# A nanobody against a YchJ-like domain

The target is a YchJ-like middle NTF2-like domain-containing protein from Bacteroidota.

Target sequence: MTKIKCILEVDMKLCYCHSDKPFESCCEVYLSDSAIPVTAEQLMRSRYTAYAVHDVDYIMQTTHPATRKHYDPRSIKAWAESSIWQKLEVIGTRKGSASDTVGFVEFKAYYFDSVQQPQLHHEYSTFKKVDGTWFFVEGRVL

Starting nanobody, numbered sequentially along the chain: EVQLVESGGGVVQPGGSLRLSCVASRIDISKRRMAWYRQTPGNQRDWLATIFKSGVANYADSVKGRFTVSRDNAKNTVYLQMNSLRPEDTALYYCRDYYHGYWGQGTLVTVSS

Here is the predicted structure of the unmutated complex.
Amino acid sequence: MTKIKCILEVDMKLCYCHSDKPFESCCEVYLSDSAIPVTAEQLMRSRYTAYAVHDVDYIMQTTHPATRKHYDPRSIKAWAESSIWQKLEVIGTRKGSASDTVGFVEFKAYYFDSVQQPQLHHEYSTFKKVDGTWFFVEGRVL
Amino acid sequence: EVQLVESGGGVVQPGGSLRLSCVASRIDISKRRMAWYRQTPGNQRDWLATIFKSGVANYADSVKGRFTVSRDNAKNTVYLQMNSLRPEDTALYYCRDYYHGYWGQGTLVTVSS
Repeated sequence: MTKIKCILEVDMKLCYCHSDKPFESCCEVYLSDSAIPVTAEQLMRSRYTAYAVHDVDYIMQTTHPATRKHYDPRSIKAWAESSIWQKLEVIGTRKGSASDTVGFVEFKAYYFDSVQQPQLHHEYSTFKKVDGTWFFVEGRVL
Repeated sequence: EVQLVESGGGVVQPGGSLRLSCVASRIDISKRRMAWYRQTPGNQRDWLATIFKSGVANYADSVKGRFTVSRDNAKNTVYLQMNSLRPEDTALYYCRDYYHGYWGQGTLVTVSS
């Protein structure tokens, strides 16, 4: 690594969610709670990034209270940590704007599993706004 | 076992102020989103405020401008400063952690002449 390359990487690390924005101005602000997602897609991208950086607390705290009991933080941790997350592709959204209370995001997450085999997680996720804040409700694996 | 213990409730006249505390044990609130709710008899718990890890806060319209939520991570404690209290603020007040969804036991606030 050259001195210039290291400096540029510190200044310009792109977000894990593949938005092509700097991490510091994309998902990092959501993971730190410096800003709170105002759309379902923003939340979905931040949750993908949380898997990539192994932030299980963020994943659990952004899961809807009514469905949270169905998600085991140990299982989430195991999947996040055993996977090498490669790419997120947002296929589409339905509703989920700042003025909506329900939103849907379809996405593909590409990763290598624990035996380094390429995997694809294709999901249609439901989100709801509760008490002014977006939450993940459930996902249908496609 | 996670515990959330609310305190600071009491009897106060309309227009008065109270400061509630929620002390947490066996969780580190510096990594948690925390919230305040209240409940009157026969009703569901009403959300009042959420405080995020950063200290950013959201408020229900019914209390915005009168109530302020804050945190002291060193004391593992969340606060609710309640000003300009009204008789309709009379309720049992609870704090909640969003990771596990635990509730405290509540502290009673009575606003009356």

All structures and changes in binding are computed predictions, with no measurement to confirm them.

## CDR1 and CDR3

What happens when the binder takes K31R in CDR1 and Y98L in CDR3? The pair is predicted to stabilize the complex, and this mutant becomes the running best. Y98 lay against target Q61, whereas L98 makes backbone hydrogen bonds to target Q61 and R68. Binder positions 31 and 33 lose their backbone bonds to Q61, and the new R31 only grazes target D57. The smaller leucine may let the CDR3 backbone settle closer, though neither substitution is tested alone.

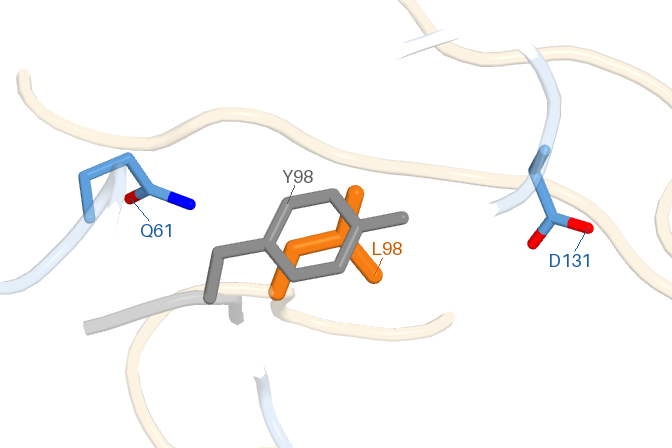
Binder Y98L near target Q61 and D131, with the old side chain gray, the new one orange and target residues blue. Here and below, any dashes link polar atoms that lie close in one sampled model; the description keeps to bonds found in a majority of the models.

How do R31M and R33E, both in CDR1, fare? They bring a large predicted loss, with no reliable binding pose. Binder R33 had formed a salt bridge with target D33 and rested on target Q61. Glutamate would likely repel that aspartate, while methionine removes a positive charge near target D57.

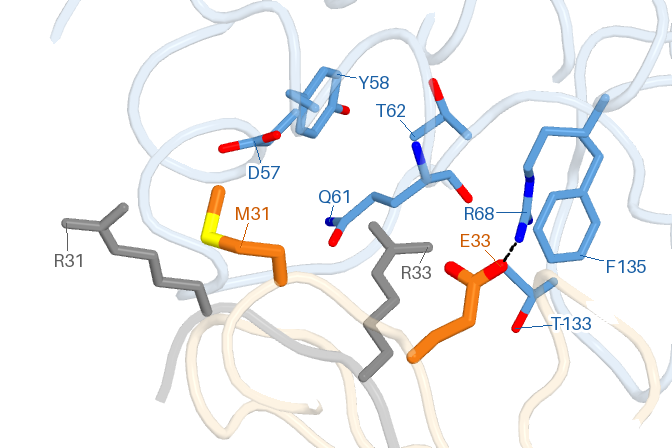
Binder R31M and R33E with target D57, Q61 and T62.

What about L98I and H100D in CDR3? These are expected to hurt badly. I98 lacks leucine's backbone bonds and merely brushes target R68 and F135, while D100 loses histidine's faint contact with R68. Other contacts shift too, including the loss of binder K53's bond to target L31. Isoleucine branches close to the backbone and may distort the loop, but the aspartate could also be responsible.

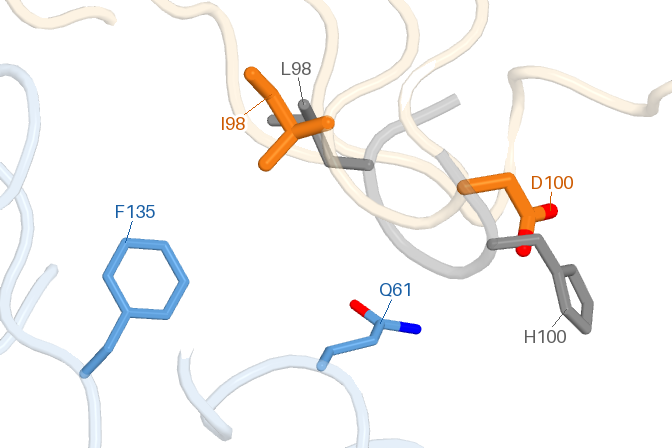
Binder L98I and H100D with target Q61 and F135.

## CDR2 and the target loop around D33

What follows from K53Q and V56I in CDR2? The mutant is predicted to destabilize the complex. Q53 still touches target D33 but loses lysine's hydrogen bond to the target L31 backbone, and binder L98 lets go of target Q61. I56 packs against target A35 and I36, where valine had only skimmed D33 and S34. That packing may not repay the loss of a positive charge beside an aspartate.

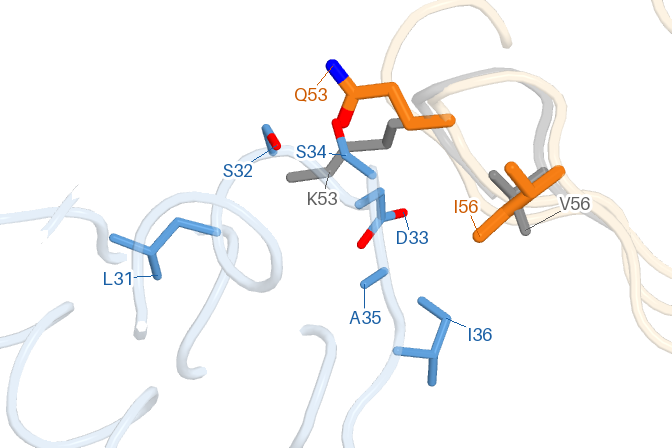
Binder K53Q and V56I along target residues L31 to I36.

And if CDR2 takes F52Y and K53R? The result is a predicted gain, and this mutant is the new running best. Y52 keeps the ring against target D33 and I36 and adds a hydrogen bond to target T133. R53 keeps lysine's contacts and adds a salt bridge to D33. Both preserve a fit while adding a polar interaction, which plausibly outweighs binder L98's lost bond to target Q61.

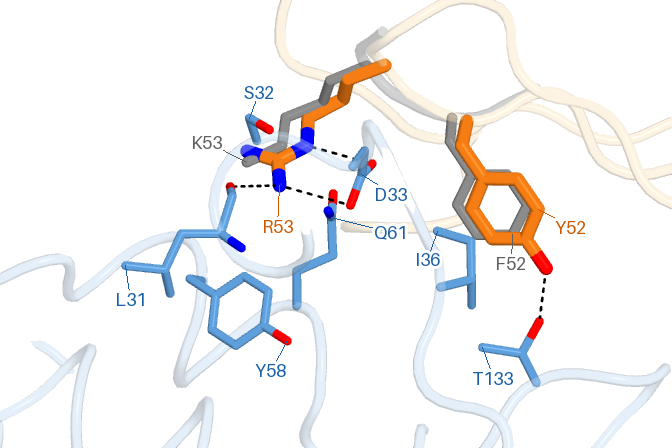
Binder F52Y and K53R with target L31, D33, I36 and T133.

What do Y52L and S54R do to the same loop? They are predicted to destabilize the complex greatly. L52 packs on target D33, A35 and I36 but has no hydroxyl for T133. R54 gives up serine's hydrogen bond to the D33 backbone without gaining a salt bridge, and binder L98 loses its bond to target R68. A nearby acid evidently does not guarantee arginine a partner.

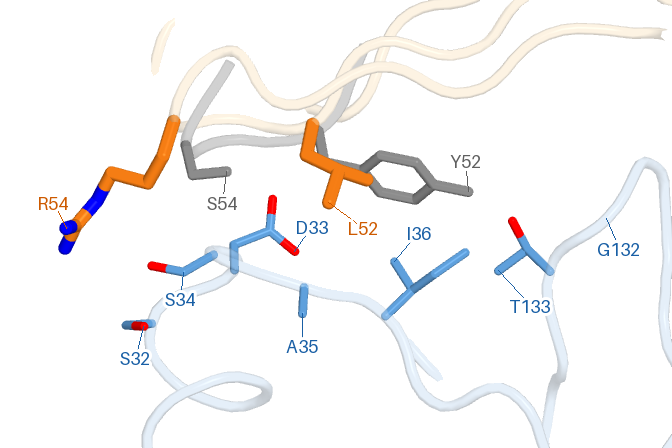
Binder Y52L and S54R with target D33, A35, I36 and T133.

## Across the three loops

How does the complex respond to Y52T in CDR2 with Y99D in CDR3? The predicted loss is severe, and no dependable pose emerges. Binder Y99 had covered target M60 and Q61, with its backbone bonded to target R68. Aspartate offers little surface for that packing, and threonine is probably too short to span target I36 and T133 as Y52 did.

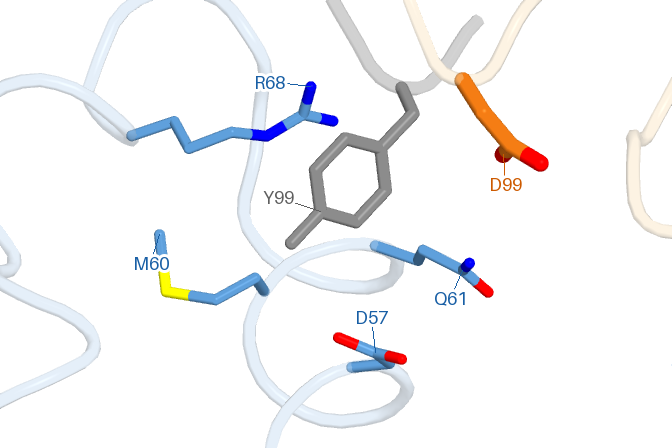
Binder Y99D with target D57, M60, Q61 and R68.

What is the effect of R31A and R33Y in CDR1? The pair is expected to hurt. In the running best, binder R31 now forms a salt bridge with target D57, and binder R33 forms one with target D33. Both disappear, as does binder L98's bond to target R68. Y33 packs against target Q61, T133 and F135, and binder R32 and R53 find salt bridges to target D57 and D55, but these apparently compensate only in part.

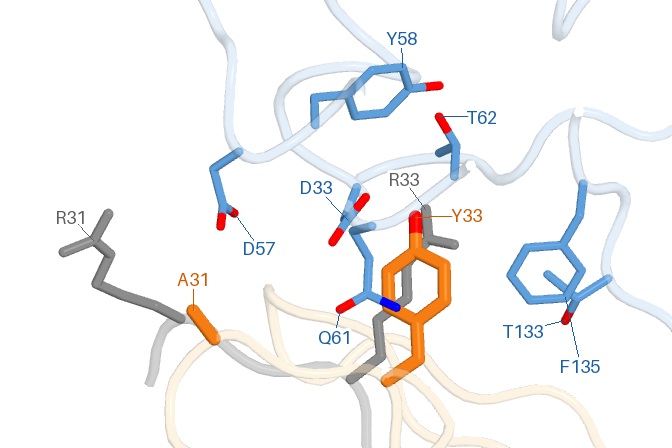
Binder R31A and R33Y with target D33, D57, Q61, T133 and F135.

Where do R33I in CDR1 and R53E in CDR2 lead? They lead to a large predicted loss, with no trustworthy pose. Both binder arginines had paired with target D33. Isoleucine removes one positive charge and glutamate reverses the other, probably turning attraction into repulsion.

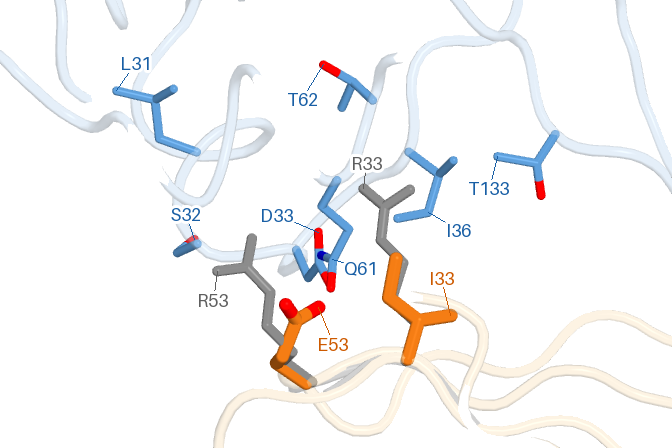
Binder R33I and R53E, laid onto the earlier design's pose, with target L31, D33 and Q61.

What if R33E is combined with Y52G? This mutant is expected to hurt greatly, and its placement is uncertain. Glutamate again puts a negative charge where arginine met target D33, while glycine removes the ring that lay on target D33 and I36. Either could suffice.

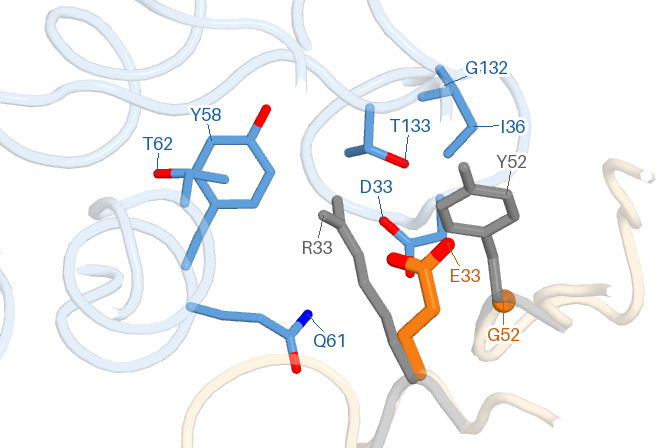
Binder R33E and Y52G, laid onto the earlier design's pose, with target D33, I36 and T133.

## CDR2 and CDR3

What comes of N58Y in CDR2 and Y99N in CDR3? They are predicted to destabilize the complex sharply, leaving no convincing pose. Binder N58 only skirted target D131 and G132, and a bulky ring may not fit there. Asparagine at 99 would likely cover much less of target M60 and Q61 than tyrosine.

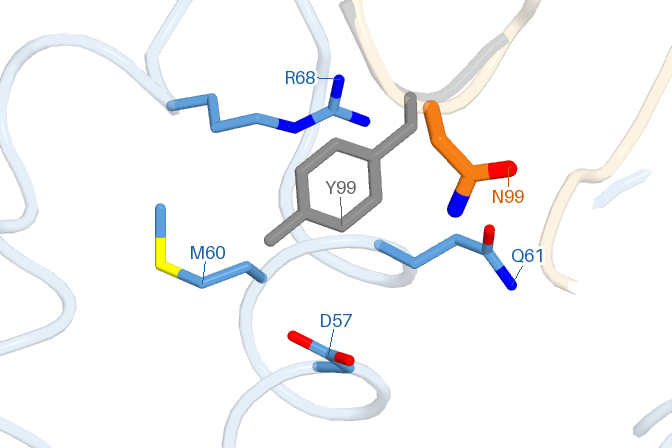
Binder Y99N, laid onto the earlier design's pose, with target M60, Q61 and R68.

How does R53G fare alongside Y99F? The predicted loss is large. G53 retains only its backbone bond to target D33, losing the salt bridge, the packing and the bond to target L31. F99 keeps tyrosine's contacts and also leans on target R68, although binder L98's bond to R68 disappears. The missing arginine is a plausible cause, but phenylalanine may contribute.

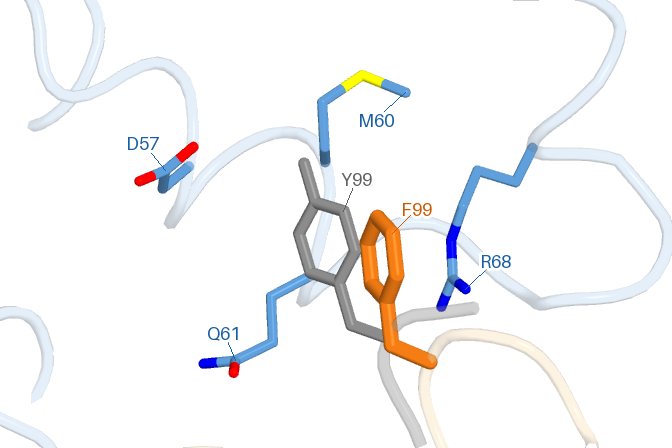
Binder Y99F with target M60, Q61 and R68.

What happens when Y99F is paired with L98F? This too is expected to hurt badly. Both positions keep their backbone bonds to target R68, and F99 still packs on target M60 and Q61. Binder R33 loses its packing on Q61, but several contacts form elsewhere. The contacts do not explain a loss this large.

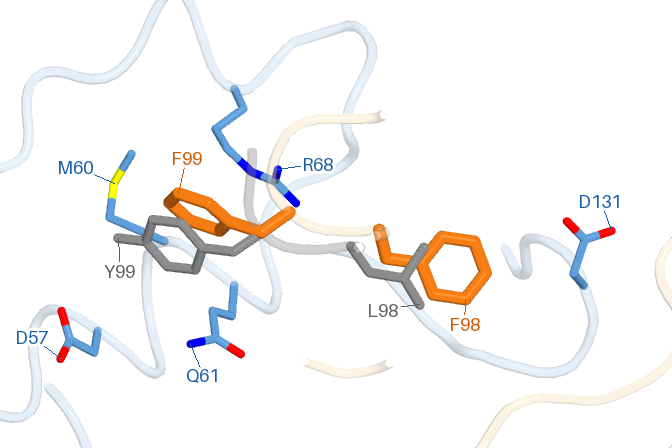
Binder L98F and Y99F with target M60, Q61, R68 and D131.

What about R53G with Y99R? A steep loss is predicted, with no credible pose. Glycine again removes a partner for target D33. Arginine at 99 replaces the ring on target M60 with a positive charge close to target R68, which may repel it.

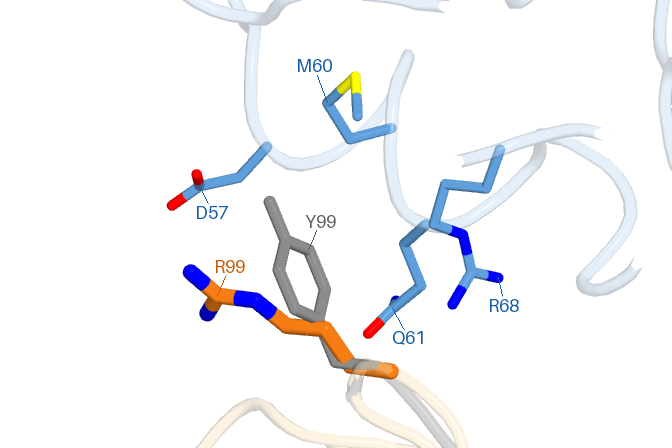
Binder Y99R, laid onto the earlier design's pose, with target D57, M60, Q61 and R68.

What do Y52N and V56I do in CDR2? They are predicted to destabilize the complex heavily, and the model finds no reliable placement. Asparagine can form hydrogen bonds but probably cannot reproduce tyrosine's packing on target I36 and reach to T133. V56I, which enlarges a residue on the fringe of target D33 and S34, gave a pose in an earlier mutant, so suspicion falls mainly on Y52N.

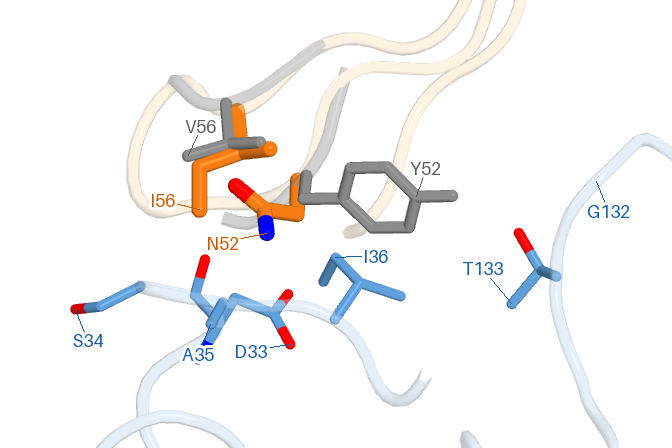
Binder Y52N and V56I, laid onto the earlier design's pose, with target D33, S34, I36 and T133.

## The whole interface

The best design carries K31R, F52Y, K53R and Y98L. It shows a large predicted gain over the start, and its interface is modelled with confidence.

Final sequence: EVQLVESGGGVVQPGGSLRLSCVASRIDISRRRMAWYRQTPGNQRDWLATIYRSGVANYADSVKGRFTVSRDNAKNTVYLQMNSLRPEDTALYYCRDLYHGYWGQGTLVTVSS

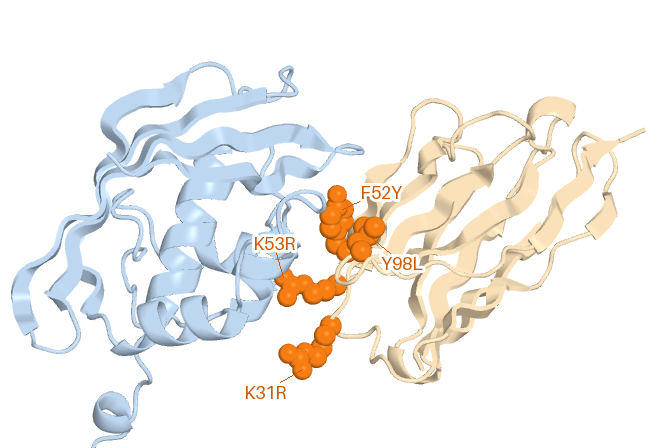
The final complex, with the target pale blue, the binder pale orange and side chains that differ from the start as orange spheres.

The predictions favor positive charge facing the target's aspartates: binder R33 and R53 at D33, and binder R31 at D57. They favor tyrosine at binder 52, spanning target I36 and T133, and a small hydrogen-bonding serine at 54 against the D33 backbone. In CDR3 they favor leucine at 98 and tyrosine at 99, whose backbones bond to target R68 while the ring covers M60 and Q61. Binder framework residues Y37 and W47 contact target D131, though neither is varied.

Because every substitution comes paired, individual contributions remain inferences. With that limit, the predictions argue against acidic or neutral replacements for the three arginines, against smaller side chains at binder 52, and against replacing Y99, even with phenylalanine.